Biochemist: The target is the DNA repair protein XRCC3 homolog from spinach, Spinacia oleracea, possibly just one domain of it: MSANSQKITTRCHAIDTILQGGISVGEVTELCGDNTTGKTQLCLQTSIACQLLPSLGGMFGATIYIHSIGPFPIRRLTSLIPFILETSLDVNDKPCDHITTKQVESPYELPDVLDWVVKLVKQSHNTCRHVRLVVIDSIASICTSHFENTAVGLESRTQLLRAIGYGLKSIASKYNLAVLVVNNVVDVFPSDSDSSTHFMMSSGRKVRPALGNVWTRDIGTRLFLSKSINPSDQTCGRLLSVLLSSTLELDVCRFKITEKGVVDA

The starting design is a 76-residue minibinder: MSKKEKKKEKRKERRKRTIRAIKILAEDVEEKLEALESSSGDDSEEILMNLISLMSMLILVIEYMARQMEKDKEEE

This is the structural model for those sequences.
Amino acid sequence: MSANSQKITTRCHAIDTILQGGISVGEVTELCGDNTTGKTQLCLQTSIACQLLPSLGGMFGATIYIHSIGPFPIRRLTSLIPFILETSLDVNDKPCDHITTKQVESPYELPDVLDWVVKLVKQSHNTCRHVRLVVIDSIASICTSHFENTAVGLESRTQLLRAIGYGLKSIASKYNLAVLVVNNVVDVFPSDSDSSTHFMMSSGRKVRPALGNVWTRDIGTRLFLSKSINPSDQTCGRLLSVLLSSTLELDVCRFKITEKGVVDA
Amino acid sequence: MSKKEKKKEKRKERRKRTIRAIKILAEDVEEKLEALESSSGDDSEEILMNLISLMSMLILVIEYMARQMEKDKEEE
């Protein structure tokens, strides 16, 4: 009962509506979709919104943001702050100080990084602003091209993904925080024989979430982001879909991305 | 409300949300069809690929609704 009542607003009304308030505390939420569909934008926006008071849909929380490729997009984060916090922005508060970043380049680093996350979460309990959100952007990028194509290598990948997924699920539940994980999609070829694999369509291609079914077991909610170009004026139409959830019904909403962030369409 | 009434109200709200999702997708499908009529060449191919993606999601939402209706019938 209490797990259903705790959400972190995305500050997009349409998205919050189909998520029944926002990103669920206590479970792992996966954002999957092709590049440029808005996964990172939504992660950045939620990291800021997490700082809001509970009366405004936040948790007065801090975020640990794990990223993989390239520098953390600090300019985009900074530009979003006034739009997401609005009148809650205190001139003496520095919202970027409440988002701790860590770059990870290899999946073999993740177990130690998760231990580090737990230490930071526990340390935050000694302050007025607890960690309430952990973001991994992107689990697929961290795992890409780091496992050998041998029986031992593939088994090592499976065991590591199992440990990471279980660790994230346990962290979310034990410390009453949200975990938001970015994943990519990969093509589904006709030779693929796994009939239990869920697939989606992206630009006419059959796709599925990267990392396979071993990863899917620990995901509480899977959200799919997609986009299409309106040929008449070249505007970009975007959809967010709830594909799998232990607590939410399948649903779809529109959104757009502007200088103000992820907003209603 | 009684347990039975809460369950019935939840089913009604779920169906309302699912129909709304279908309408959103249907509106996008209509927009793509209109664009396809006025397009040519590579633009037509891209629009068609986007249309295929929308239709796939629409079928998935409708199949979900059908499965939920069958579950509701079994619980009666």

How does it sit?

Structural biologist: All structures and outcomes here are computed, not measured. Two binder helices lie against target strands and loops. On the first, R20 forms a salt bridge with target D251, E27 and D28 pair with target R254, and A21 and L25 rest on target V252. On the second, M49, S53 and S56 meet the target segment from M201 to G204, M57 nestles against target F224, S241 and L243, and Y64 hydrogen bonds to target E249.

Biochemist: What happens with E to L at position 27, A to S at 35, M to L at 57 and Y to F at 64?

Structural biologist: Predicted binding is greatly reduced, and no reliable pose emerges. The substitutions remove E27's salt bridge and Y64's hydroxyl and reshape residue 57, but their effects cannot be separated.

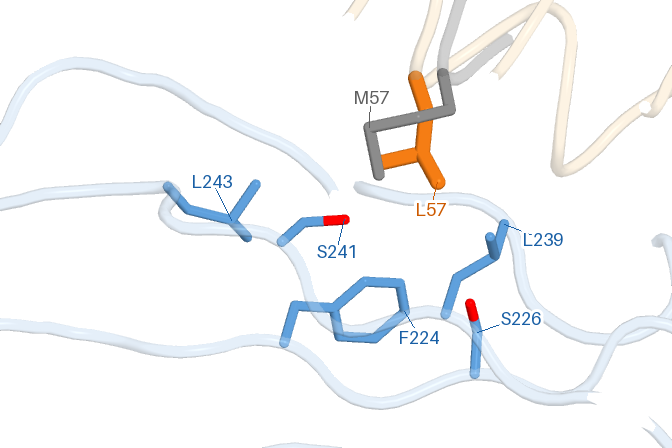
M to L at position 57 near target F224, S241 and L243, with the old side chain gray, the new one orange and target residues blue. Only one of the repeated predictions is pictured each time, with dashes for its possible hydrogen bonds; only those that persist from model to model count as bonds in the text.

Biochemist: And R to M at position 17, D to E at 28, E to D at 31 and S to F at 53?

Structural biologist: This variant ranks far worse, with its placement uncertain. S53 hydrogen bonds to the backbone of target S203 and G204. Phenylalanine's side chain cannot and may crowd the loop, though the other substitutions could contribute.

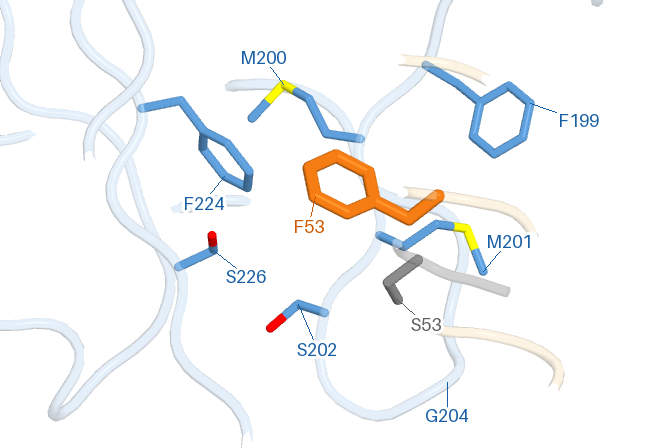
S to F at position 53, near target M201, S202 and G204.

Biochemist: What about A to K at position 21 alone?

Structural biologist: It is predicted to impair binding severely, leaving no trustworthy pose. Alanine sits against target V252, probably with too little room for a long, charged side chain.

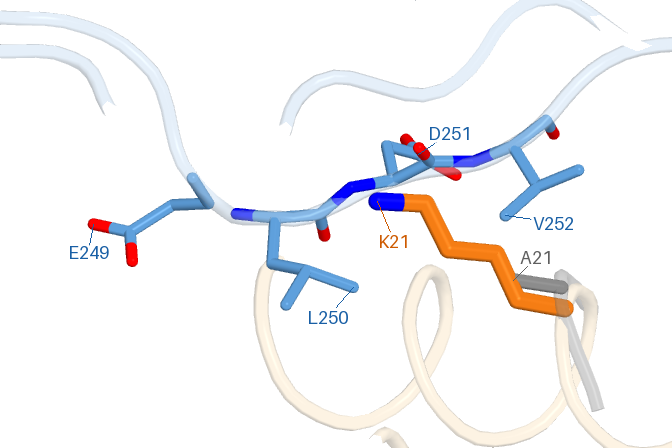
A to K at position 21, overlaid on the earlier pose beside target D251 and V252.

Biochemist: Take I to Y at position 24, L to M at 25, E to Q at 31 and K to Q at 32.

Structural biologist: Predicted binding is sharply reduced, again without a dependable pose. I24 and L25 lie against target R254 and V252, so reshaping them may spoil the fit, but no substitution is isolated.

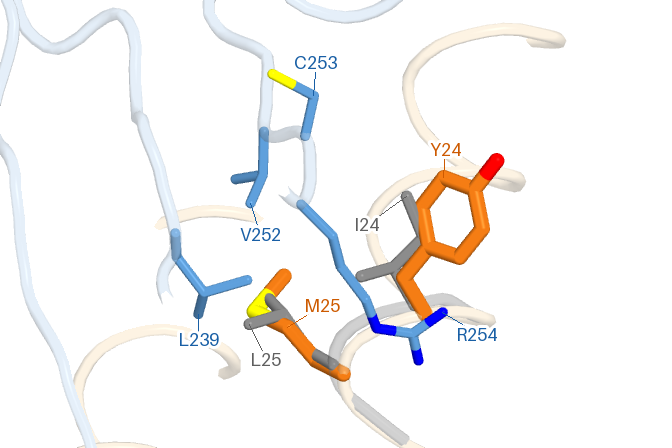
I to Y at position 24 and L to M at 25, overlaid on the earlier pose near target V252 and R254.

Biochemist: How does S to M at position 56 fare?

Structural biologist: It ranks worse. Methionine keeps serine's contact with target M201 and also reaches target F199, so the contacts do not explain the loss.

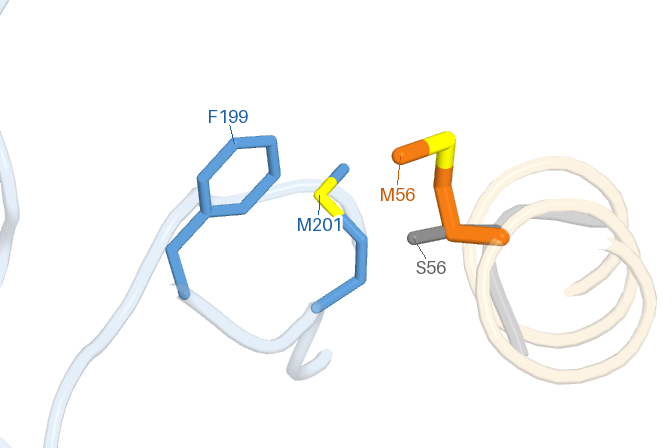
S to M at position 56, beside target F199 and M201.

Biochemist: And S to D at position 53?

Structural biologist: Predicted binding is greatly improved, making this the best design so far. Aspartate keeps serine's contact with target M201 and its hydrogen bonds to the backbone of S203 and G204, and adds one to the backbone of S202. Binder I52 also settles against M201. A carboxylate accepts hydrogen bonds from backbone amides well, which probably suits this loop.

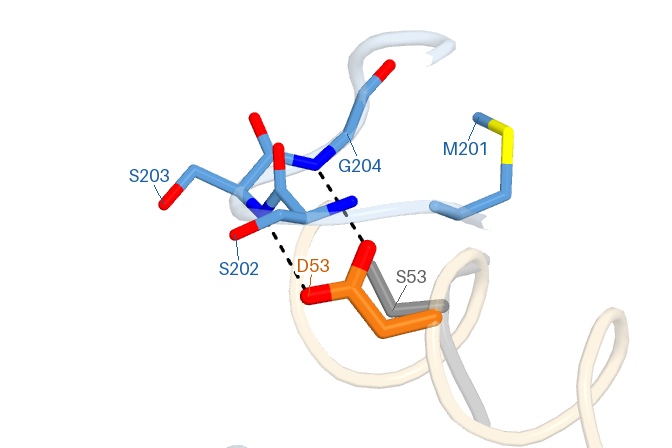
S to D at position 53, with target M201, S202, S203 and G204.

Biochemist: With D53 in place, what about I to L at position 24, D to L at 43, I to Y at 52 and M to I at 57?

Structural biologist: The set is predicted to destabilize the complex substantially. Residues 24 and 52 keep their partners, but residue 43 leaves target P231, and I57 loses target F224 and L243 and only grazes nearby residues. Either change could matter, despite new contacts elsewhere.

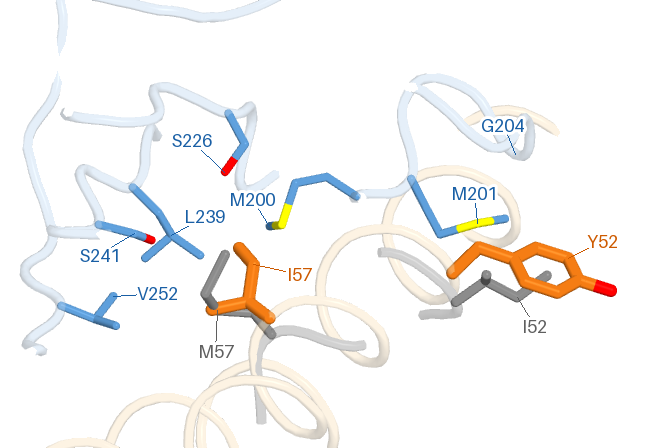
M to I at position 57 and I to Y at 52, near target M201, G204, S241 and V252.

Biochemist: What does K to Q at position 32 do by itself?

Structural biologist: It is predicted to be helpful, and this variant becomes the best design so far. Glutamine loses lysine's hydrogen bond to target S228 and merely brushes it. Binder N50 gains a bond to the backbone of target I229, while D53 loses its bond to S202. That exchange does not clearly explain the gain.

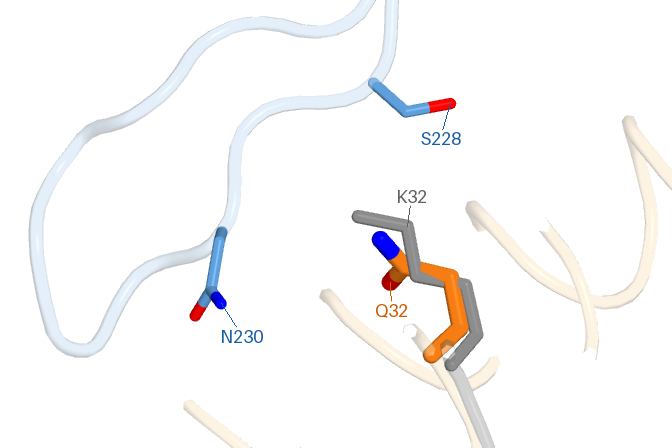
K to Q at position 32, near target S228 and N230.

Biochemist: And M to V at position 57?

Structural biologist: That ranks far worse. Methionine fits against target F224, S241, L243 and V252, whereas valine only skims S241 and V252. The site seems to need a long, flexible side chain, consistent with the leucine and isoleucine variants.

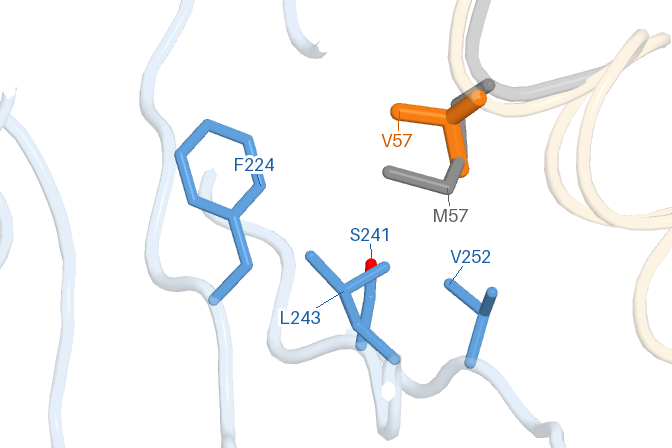
M to V at position 57, among target F224, S241, L243 and V252.

Biochemist: Consider A to S at position 21, A to I at 35, E to I at 46 and L to I at 60.

Structural biologist: Predicted binding is improved, and all four carry forward in the best design so far. S21 stays small, keeps alanine's contact with target V252, and adds hydrogen bonds to target D251 and the V252 backbone. I35 and I46 turn glancing contacts into packing against target N230 and P231, respectively, while residue 60 remains marginal. D53 also regains its bond to S202. No single substitution can take the credit.

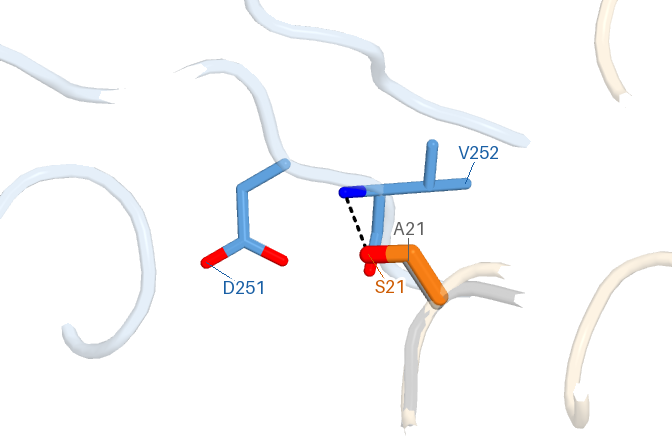
A to S at position 21, beside target D251 and V252.

Biochemist: What about R to Y at position 17, I to K at 35, I to V at 46 and Y to R at 64?

Structural biologist: Together they are predicted to be very harmful. K35 loosens the contact with target N230, and R64 trades the hydrogen bond to target E249 for one to the L243 backbone. Y17 and V46 both make contacts, and the cause remains unclear.

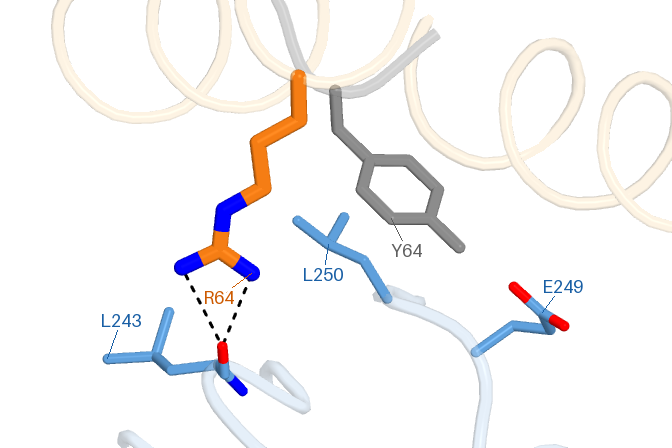
Y to R at position 64, near target L243, E249 and L250.

Biochemist: And M to K at position 49?

Structural biologist: Predicted binding is essentially unchanged, so M49 stays. Lysine lies along target S203 and G204 as methionine does, perhaps using its aliphatic stem.

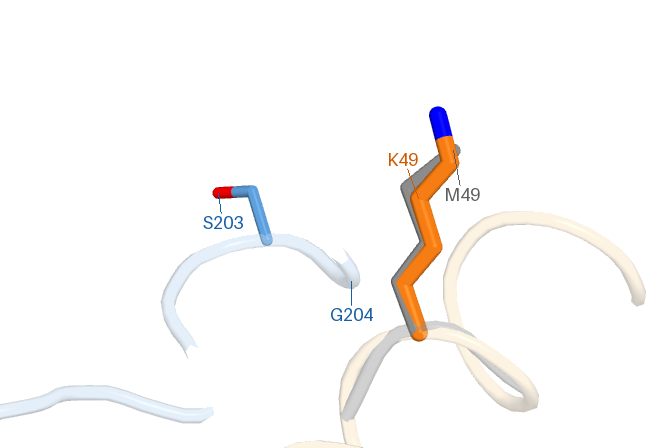
M to K at position 49, beside target S203 and G204.

Biochemist: How about S to G at position 40?

Structural biologist: It is predicted to be harmless, but is not kept. Neither residue in this binder loop has lasting contact with the target.

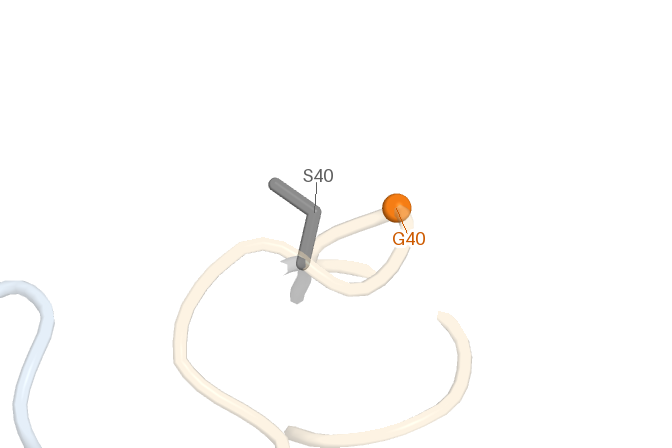
S to G at position 40, with the old binder overlaid on the new pose and no target residue nearby.

Biochemist: And D to T at position 53?

Structural biologist: The variant ranks worse. Threonine keeps the hydrogen bonds to the backbone of target S203 and G204 but loses S202, as though returning to serine's pattern. Aspartate's charge and reach probably serve this loop better than a hydroxyl.

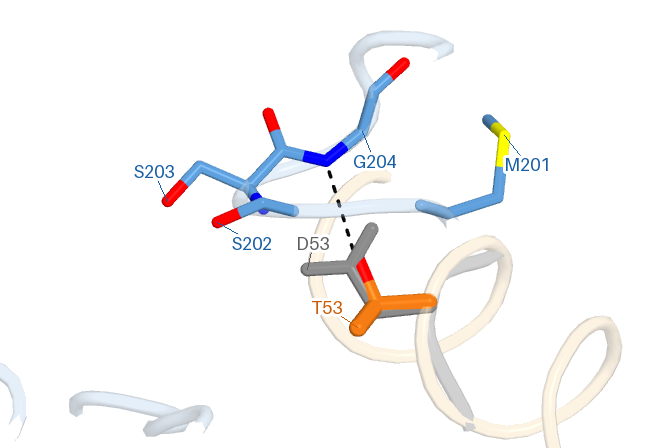
D to T at position 53, with target M201, S202, S203 and G204.

Biochemist: Take I to V at position 47, M to A at 49, I to V at 60 and Y to H at 64.

Structural biologist: Predicted binding is about the same, and none is retained. V47 still meets target P231, A49 keeps S203 but loses G204, and V60 stays marginal. H64 keeps target L250 without bonding to E249, suggesting that bond is dispensable in this combination.

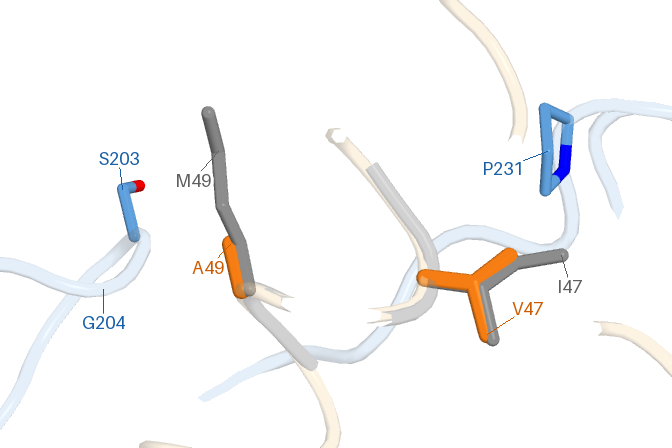
M to A at position 49 and I to V at 47, near target S203, G204 and P231.

Biochemist: What about E to K at position 34?

Structural biologist: The charge reversal leaves predicted binding effectively unchanged, so E34 stays. Neither side chain steadily engages the target.

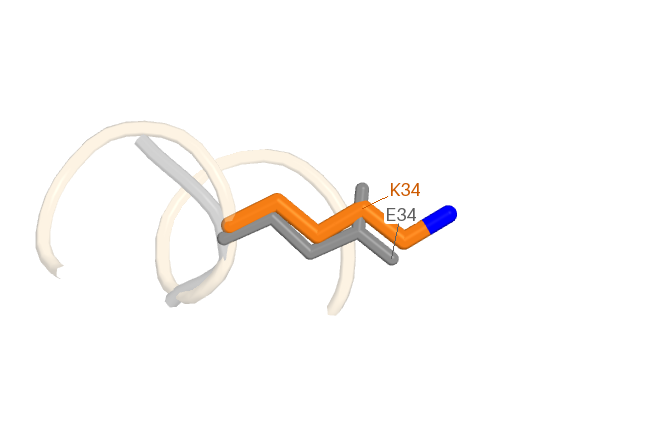
E to K at position 34, with no target residue nearby.

Biochemist: Which design is best overall?

Structural biologist: The one carrying S21, Q32, I35, I46, D53 and I60. It ranks far better than the start, with a confidently predicted interface: MSKKEKKKEKRKERRKRTIRSIKILAEDVEEQLEILESSSGDDSEIILMNLIDLMSMLIIVIEYMARQMEKDKEEE

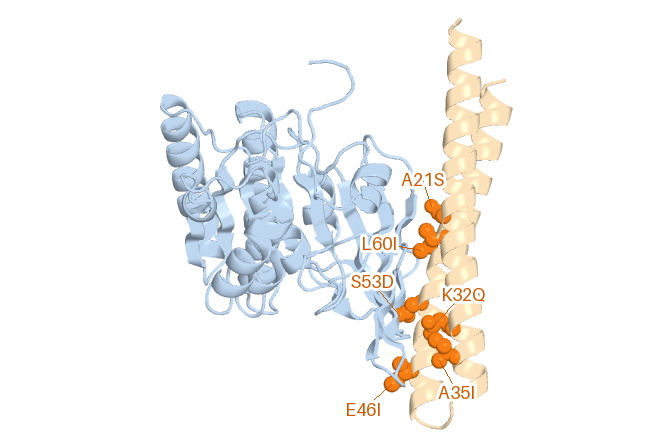
The final complex, with the target pale blue, the binder pale orange and side chains that differ from the start as orange spheres.

Biochemist: What does this target want from a binder?

Structural biologist: The predictions most clearly favor aspartate at binder position 53, bonding to the target backbone from S202 to G204, and methionine at 57, reaching target F224, S241 and L243. They favor a small residue at 21, serine at 56 and glutamine at 32. Isoleucines at 35 and 46, against target N230 and P231, have support only as part of a group.

The best design also retains R20 opposite target D251, acidic residues at 27 and 28 opposite R254, and nonpolar packing from I24 and L25, though none is tested alone. Positions 34, 40 and 49 appear tolerant. The predictions argue against lysine at 21, threonine in place of aspartate at 53, methionine at 56, and a short, branched side chain at 57.